Mutating an antibody Fv against a HicB-like antitoxin

The target is a HicB-like antitoxin domain-containing protein: MASHCFLVVIEQDEDGKYIASVPSLPGCHTQADNLAELEERVQEAIKLYLNENSDFIPAPDKFIGIHQVEVQA

The starting Fv, with VH and VL each numbered sequentially: VH: QVQLQQSGPRLVRPSQTLSLTCAISGDSVSSRGYAWSWIRQSPSRGLEWLGRTYYKKRWENDYAVSVKSRITVNPDTSRNQFTLQLNSVTPEDTALYYCARTGEAYFPGNFAYWGQGTLVTVSS VL: QSALTQPASVSGSPGQSITISCTGTSSDPRGLRWVSWYQQHPDKAPKVLLYDGSERPSGVSSRFSGSKSGNTASLTISGLQAEDQADYHCSSTKRSRILVFGGGTKLTVL

The predicted pose of the binder on its target:
């Protein structure tokens, strides 16, 4: 049984609630009032997405990290 | 496989409550990862998402700002259906009403299952 | 009154390409996110053509393509056919909770 890891981007809205999106699964997103619930909901969202999209191809590149860069423009 | 069948009155008087029912077959209203939405359509306003209900560890709702003071969407697990109640209607609420199964992460196929539509007229 | 602005109508001849725009307001700091496009023939419920701006579900013709830049999404239909005559709608999801639709575009194939 293979396990797959997905990068999840988590944002907090102006009401303090959380939004999760999954860059490798276009259109996969969810929300919750707290991070613990968000983790459960994003796992369910991913599983449902993969069940409905049999053409998923795992990412070929190794994940190294995420870096936030500030730029004056 | 999944089918949504709508029922409810087609004429409602101003100031009354519009009530519609959507019966589900081939799925459960409490299925995880899906949500059950109401959408309406009129020539002047186009498509308008009104709200949804969904089950996780508890029943939750999200409502469009334009109707949130007047709308309730309720599940009925015993009949495997969900309902729309829209209070204090005016002629501006005249529209073709649809129910639909939606999902938080279900792409492709979000809005793949719609009811047949119910044209509701709000008139004296 | 729609949260998303679409042209009311567009037209084209068979074999041509047309583009329909969908523009959100600039007041949302998250911009236009999770955009979908729908085709609706008379007396039928809408059908999804594209999701997340440009992704095409299985069974949808490659003549339908999409793009998004900033606050504007675009649907392009190439090689117009008579059966493409329909209403076209865009939607966006705000905060992963609230769905908003555009006003719709009527496509006429001349």
């Amino acid at each position: 049984m293979a396990s797959h890891c997905f990068l999840v981007v988590i944002e907090q809205d102006e009401d303090g609630k959380y939004i999760a999106s999954v860059p490798s699964l276009p259109g996969c997103h969810t929300q919750a009032d707290n991070l613990a619930e968000l983790e459960e909901r994003v796992q369910e969202a991913i599983k449902l997405y993969l069940n409905e999209n049999s053409d998923f191809i795992p990412a070929p590149d190794k994940f190294i990290g995420i870096h936030q860069v500030e730029v004056q423009a | 496989q999944v089918q949504l069948q709508q029922s409810g009155p087609r004429l409602v008087r101003p100031s009354q409550t519009l009530s519609l029912t959507c019966a589900i077959s081939g799925d459960s209203v409490s299925s995880r990862g899906y949500a059950w939405s109401w959408i309406r359509q009129s020539p002047s306003r186009g498509l308008e998402w009104l709200g949804r209900t969904y089950y996780k560890k508890r029943w939750e709702n999200d409502y469009a700002v334009s109707v949130k003071s007047r709308i309730t969407v309720n599940p009925d697990t015993s009949r495997n259906q969900f309902t729309l109640q829209l209070n204090s209607v005016t002629p501006e609420d005249t529209a073709l009403y649809y129910c639909a199964r939606t999902g938080e992460a279900y792409f492709p196929g979000n809005f793949a299952y719609w009811g047949q539509g119910t044209l509701v007229t709000v008139s004296s | 009154q729609s949260a998303l602005t679409q042209p009311a109508s567009v037209s084209g001849s068979p074999g041509q390409s047309i583009t329909i725009s969908c523009t959100g307001t600039s007041s949302d700091p998250r911009g236009l996110r999770w955009v979908s496009w729908y085709q609706q023939h008379p007396d039928k419920a809408p059908k999804v053509l594209l999701y997340d701006g440009s992704e095409r579900p299985s069974g949808v013709s490659s003549r339908f393509s999409g793009s998004k830049s900033g606050n504007t999404a675009s649907l392009t239909i190439s090689g117009l056919q008579a059966e493409d005559q329909a209403d076209y709608h865009c939607s966006s999801t705000k905060r992963s909770r609230i769905l908003v639709f555009g006003g719709g575009t009527k496509l006429t194939v001349l």

All structures and binding effects described here are computed predictions, and none has been measured.

Round 1 makes VL R95Y and VL S96H, and predicted binding is greatly reduced. In the starting design, VL R95 forms salt bridges with the target's acidic D13, E14 and D15, while VL S96 hydrogen-bonds to target H29 and the T30 backbone. The variant cannot be placed reliably on the target. Losing the charge or crowding the serine's site could be responsible. The starting design remains the template, the best design so far, on which new mutations are made.

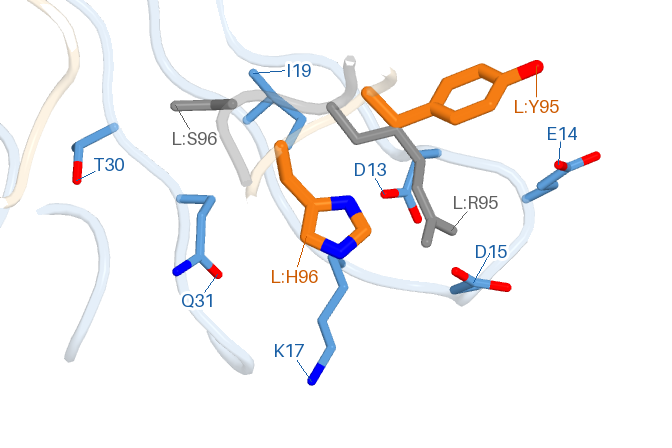
VL R95Y and S96H near target D13, E14, D15 and T30, with old side chains gray, new ones orange and target residues blue. Only one of the repeated predictions is pictured each time, with dashes for its possible hydrogen bonds; the text counts only contacts that most of the models share.

Round 2 pairs VH Y34F with VL E55W and is expected to reduce affinity. VH Y34 rests against target L48 and hydrogen-bonds to E52, whereas phenylalanine, lacking the hydroxyl, holds neither contact. VL W55 meets target N53 instead of P26, which apparently does not compensate. Neither mutation is kept.

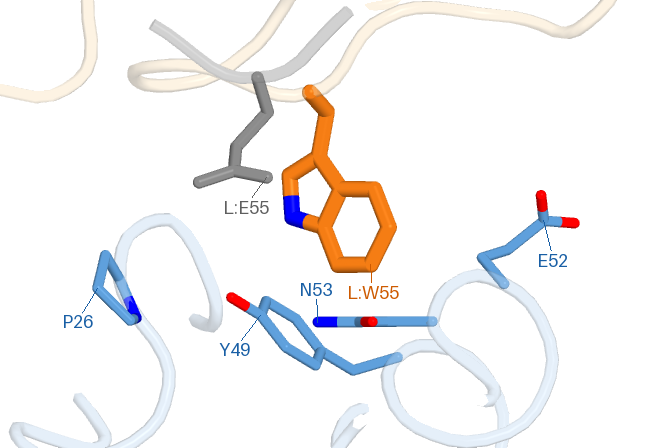
VL E55W near target P26 and N53, with the old binder laid onto the new pose.

Round 3 tries VH Y34V with VH A105Y, and predicted binding is reduced. Valine also loses target L48 and E52. VH Y105 reaches much farther than alanine, touching target T30, R41, A45 and L48 and hydrogen-bonding to E44, but its neighbour VH E104 loses a hydrogen bond to target T30. Broader contact at one position need not improve the whole, and the template stands.

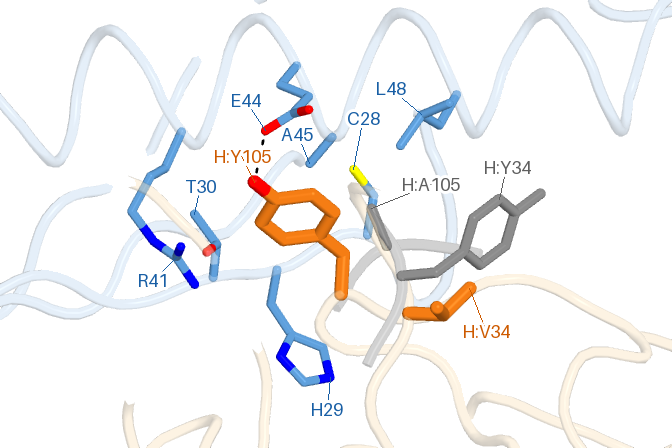
VH A105Y and Y34V with target T30, R41, E44, A45 and L48.

Round 4 makes VH K56S and VH E104Y, and predicted binding is improved. Salt bridges from VH K56 to target E44 and from VH E104 to target R41 give way to hydrogen bonds, from VH S56 to R41 and from VH Y104 to E44. The tyrosine lies against both helix residues, and its backbone bonds to target T30. New hydrogen bonds also join VH Y54 to target R41 and the VH Y106 backbone to that of target H29, although VH Y34 loses its bond to target E52. Neutral polar side chains may suit a surface where opposite charges sit so close. Neither mutation can be credited alone, and both enter the template.

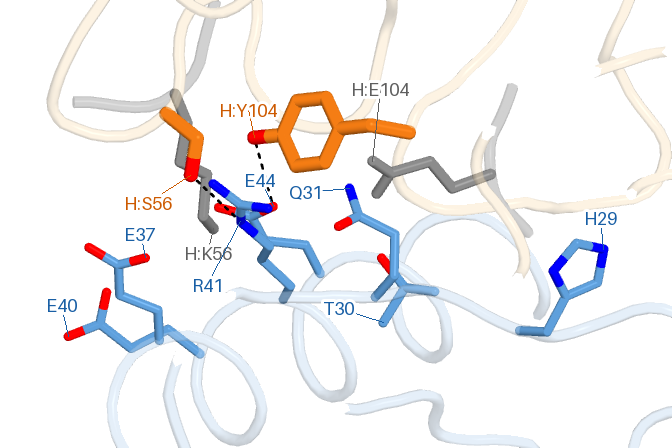
VH E104Y and K56S with target T30, R41 and E44.

Round 5 introduces VH R32E and VH A105R, which are expected to reduce affinity sharply relative to the new template. VH R32 normally forms a salt bridge with target E44, and VH A105 tucks against target E44 and A45. No dependable complex emerges, but glutamate plausibly repels E44, and arginine may be too long for the alanine's place. Both are dropped.

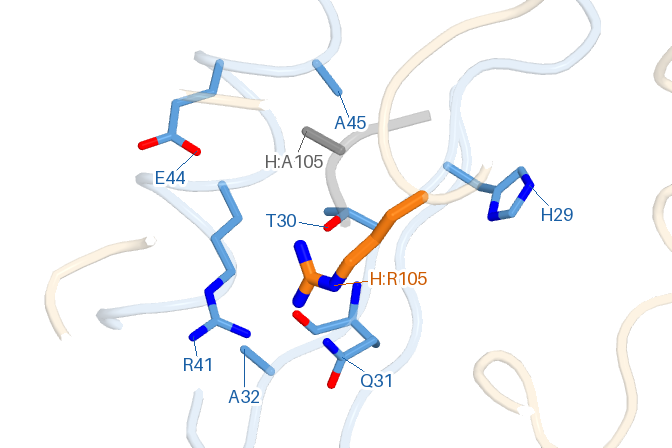
VH A105R near target R41, E44 and A45, with the variant laid onto the template's pose.

In round 6, VH R52E accompanies VL R30L, and predicted binding is greatly reduced. VH R52 only grazes target Q31, so little direct contact is lost there. VL R30, however, bonds to the target's Q12 backbone, touches D13 and pairs with E14, while leucine merely brushes E11. VL R95 also loses its salt bridge to target D15. A poorer hold on this acidic stretch is a likely cause, and the template stays.

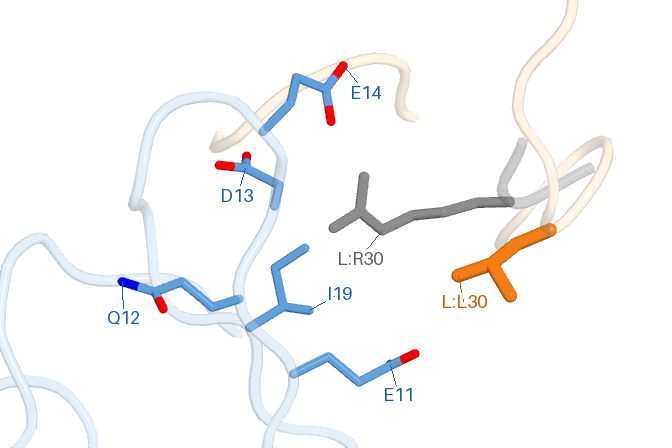
VL R30L beside target E11, Q12, D13 and E14.

Round 7 combines VH Y106F with the framework mutation VL Y51K, for a large reduction in predicted binding. VH F106 settles against target L48 and Y49, giving up the backbone pairing with H29, and VH Y104 loses its backbone bond to target T30. VL K51 sheds the tyrosine's faint contacts with target P26, G27 and Y49. This suggests that CDR-H3 slips off the target strand. The pair is discarded.

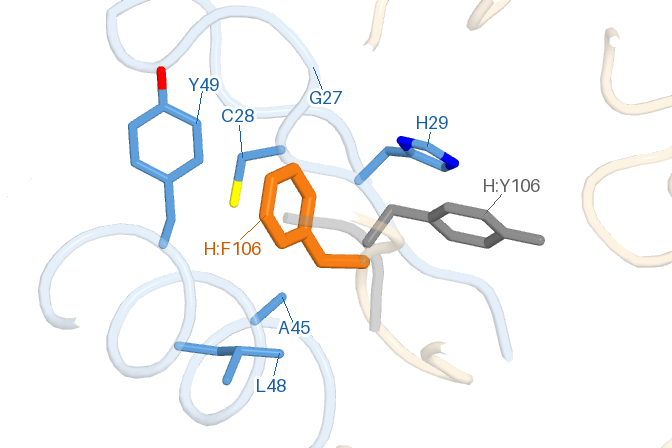
VH Y106F with target H29, L48 and Y49.

Round 8 makes VH Y104M and VL S96I and is expected to reduce affinity greatly. Each removes a hydroxyl: that of VH Y104 bonds to target E44, and that of VL S96 to target H29. The hydrophobic replacements cannot do the same, which may explain why the variant finds no convincing binding position. Neither is retained.

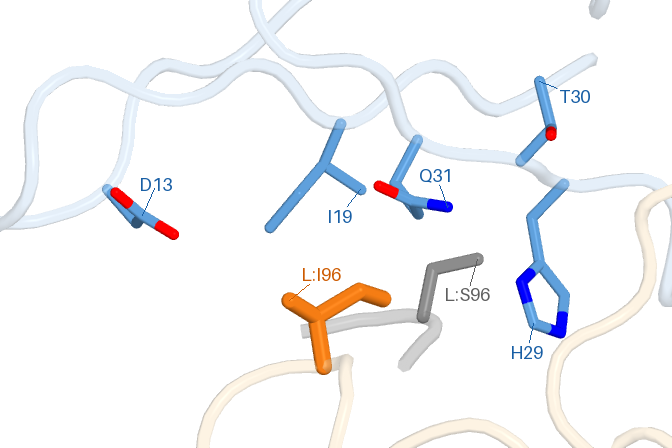
VL S96I near target H29, T30 and Q31, with the variant laid onto the template's pose.

With VL W34F and VL R97S in round 9, predicted binding is strongly reduced. The smaller ring at VL 34 keeps target H29 but no longer reaches I19. VL S97 scarcely meets target Q31, whereas arginine hydrogen-bonds to it and forms a salt bridge with D33. VH Y54 loses its bond to target Q31 too. Shorter reach at either site could matter, and the template is kept.

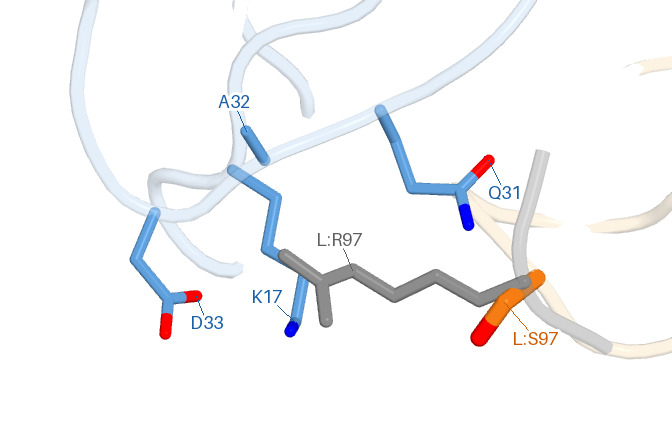
VL R97S beside target K17, Q31 and D33.

Round 10 pairs VH A105R with VL S96M, and predicted binding is greatly reduced. Both replace small residues lying close to the target, VH A105 at target E44 and A45, and VL S96 along target H29 to Q31. Crowding is a reasonable guess, though the modelled complex is too uncertain to show it. Neither goes forward.

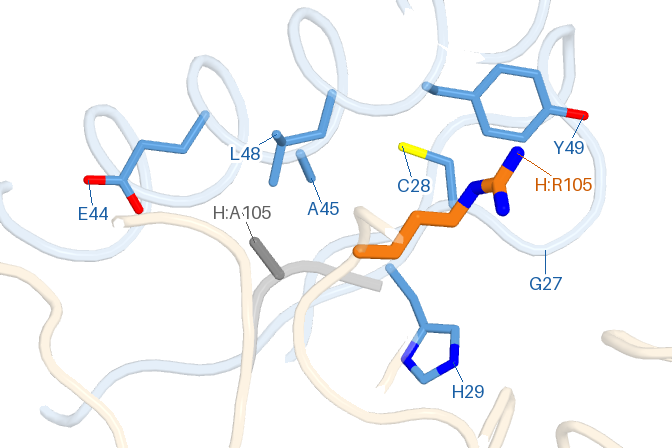
VH A105R near target E44, A45 and L48, with the variant laid onto the template's pose.

Round 11 tries VH Y34S with VL R97K and is expected to reduce affinity substantially. Serine loses target L48. Lysine keeps the charge and still touches target K17 and Q31, but lacks arginine's bonds to Q31 and D33, so charge alone does not reproduce those contacts. VH Y104 also loses its hydrogen bonds to target T30 and E44. The template stands.

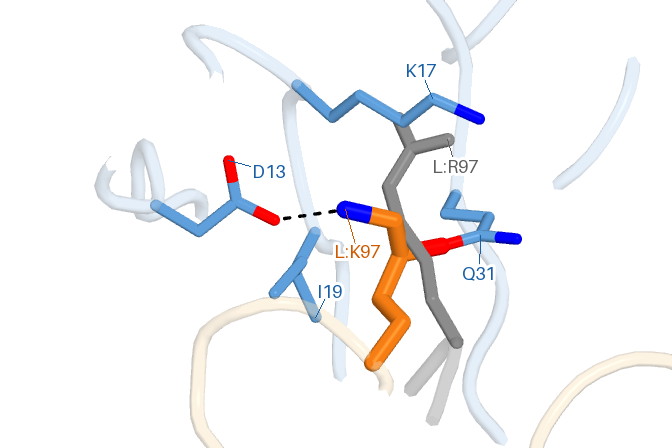
VL R97K near target K17 and Q31, with the old binder laid onto the new pose.

Round 12 introduces VH R52H and VH Y106H, which are expected to enhance affinity. VH H52 gives up a marginal contact with target Q31. VH H106, like the tyrosine, lies against target H29 and pairs with its backbone. Elsewhere, VL R95 gains close contact with target D13 and I19. The contacts at the mutated sites do not explain the gain, and the two effects cannot be separated. Both histidines join the template.

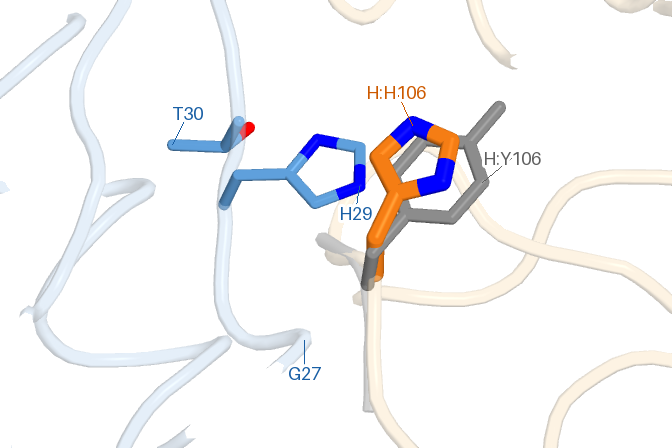
VH Y106H with target G27, H29 and T30.

Round 13 makes VH S56F and the reversion VH H106Y, and predicted binding is greatly reduced. VH F56 spreads over target E37, E40, R41 and E44, trading serine's hydrogen bond to R41 for a nonpolar ring on a charged surface, probably a poor exchange. VH Y106 keeps the backbone bond to target H29 but leans on C28 and Y49, and VH Y54 loses its bond to target Q31. Both mutations are dropped.

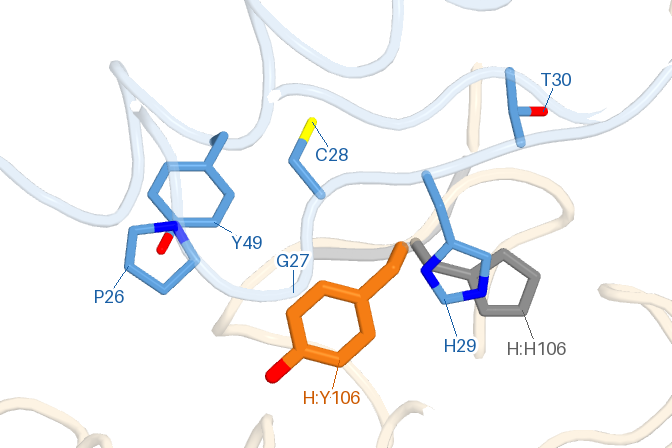
VH H106Y with target C28, H29 and Y49.

In round 14, VH R32K and VL W34T bring a large reduction in predicted binding. The variant has no trustworthy placement. Lysine could in principle keep the salt bridge to target E44, whereas threonine is unlikely to span target I19 and H29 as tryptophan does. That makes VL W34T the likelier cause, though it is not isolated. The template stays.

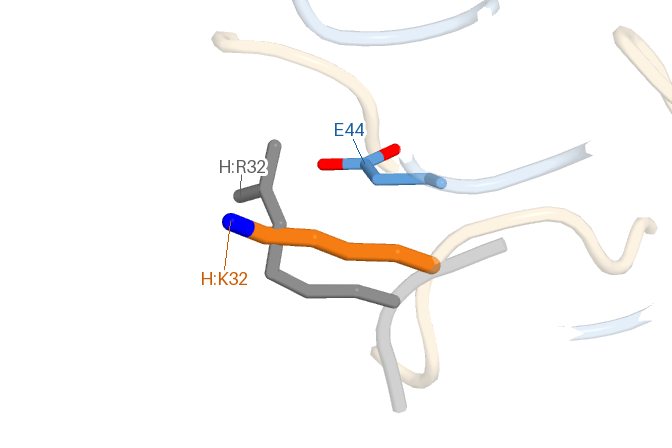
VH R32K beside target E44, with the variant laid onto the template's pose.

Round 15 combines VL Y51H with VL E55M and is expected to reduce affinity sharply. VL H51 makes no lasting contact, and VL M55 leaves target P26 to skim Y49 and N53. The cost may be indirect: VH H106 loses its backbone bond to target H29, and VH Y34 leaves target L48, despite regaining its bond to E52. Neither is kept.

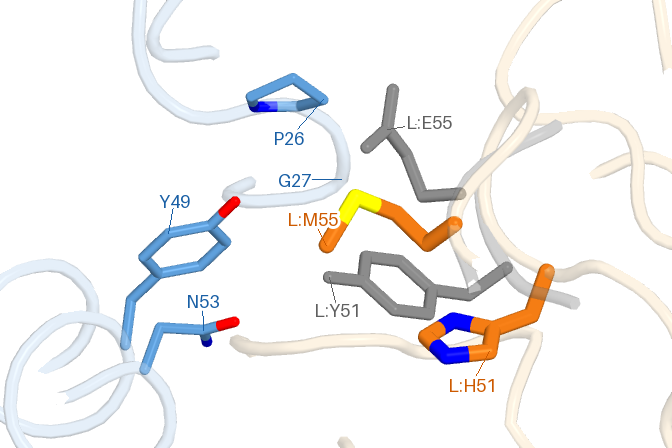
VL E55M and Y51H with target P26, G27, Y49 and N53.

Round 16 pairs VH H106Y with VL R97S, and predicted binding is strongly reduced. Tyrosine preserves the contacts with target H29. Serine still hydrogen-bonds to target Q31 but lacks arginine's packing against K17 and Q31. As in round 9, VH Y54 loses its bond to target Q31, and here VL T93 and VL R95 also leave target H29 and I19, respectively. The arginine may help seat this region. The template is retained.

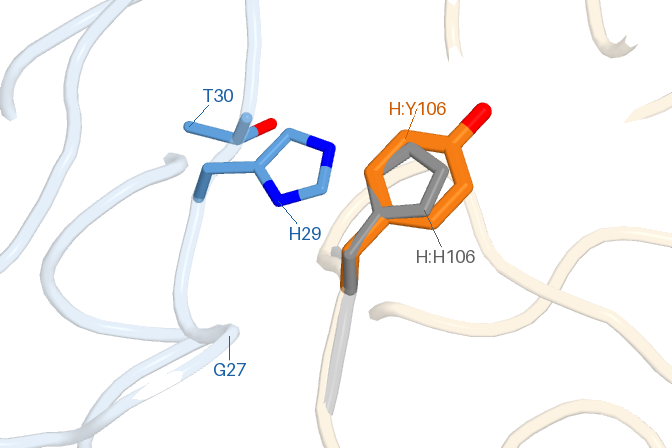
VH H106Y beside target G27, H29 and T30.

Round 17 makes VL R30K and VL W34K, and predicted binding is greatly reduced. In the template, VL R30 touches target D13 and pairs with E14, while VL W34 covers target I19 and H29. The variant's position is too uncertain to read, but lysine seems a poor substitute for a broad aromatic face. Both are discarded.

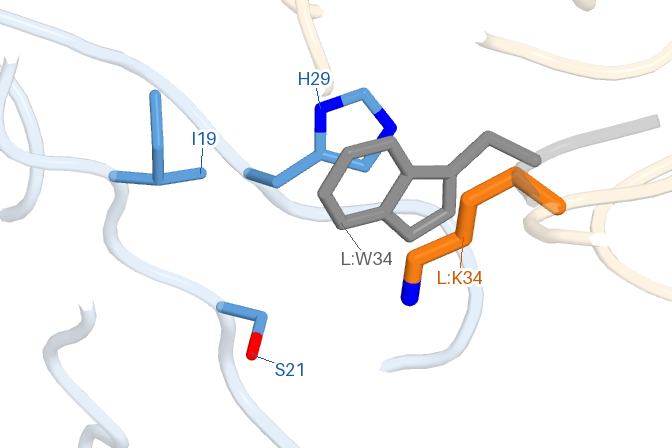
VL W34K with target I19, S21 and H29.

The best design is the template from round 12, carrying VH R52H, K56S, E104Y and Y106H: VH: QVQLQQSGPRLVRPSQTLSLTCAISGDSVSSRGYAWSWIRQSPSRGLEWLGHTYYSKRWENDYAVSVKSRITVNPDTSRNQFTLQLNSVTPEDTALYYCARTGYAHFPGNFAYWGQGTLVTVSS VL: QSALTQPASVSGSPGQSITISCTGTSSDPRGLRWVSWYQQHPDKAPKVLLYDGSERPSGVSSRFSGSKSGNTASLTISGLQAEDQADYHCSSTKRSRILVFGGGTKLTVL

Its predicted binding is greatly improved over the start, with moderate confidence in the modelled interface.

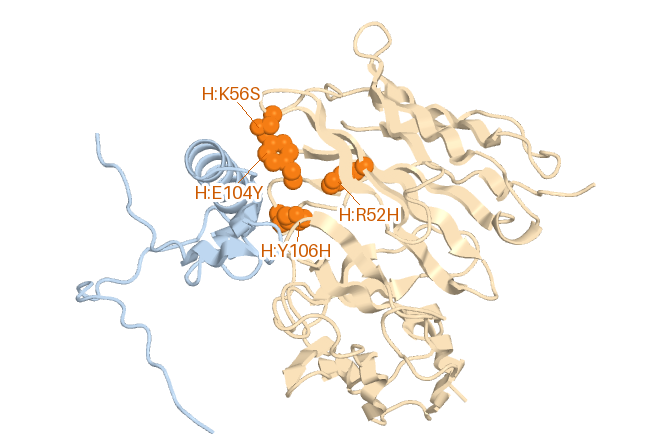
The final complex, with the target pale blue, the binder pale orange and side chains that differ from the start as orange spheres.

Because mutations come in pairs, preferences at single positions are inferences. On the target's charged helix, the predictions favor neutral hydrogen-bonding residues, small VH S56 at target R41 and aromatic VH Y104 at target E44, alongside positive VH R32, small VH A105 and VH Y34 against target L48. Along the target strand from H29 to Q31, they favor backbone bonds from VH Y104 and VH H106 (the latter introduced with VH H52), a small hydroxyl at VL 96, arginine at VL 97, and tryptophan at VL 34 spanning target I19 and H29. The target's acidic D13 to D15 stretch is best met by arginines at VL 30 and 95. The predictions disfavor removing those charges, enlarging VL 96 or VH 105, shrinking VL 34, placing a nonpolar ring at VH 56, and any change that draws CDR-H3 away from the strand.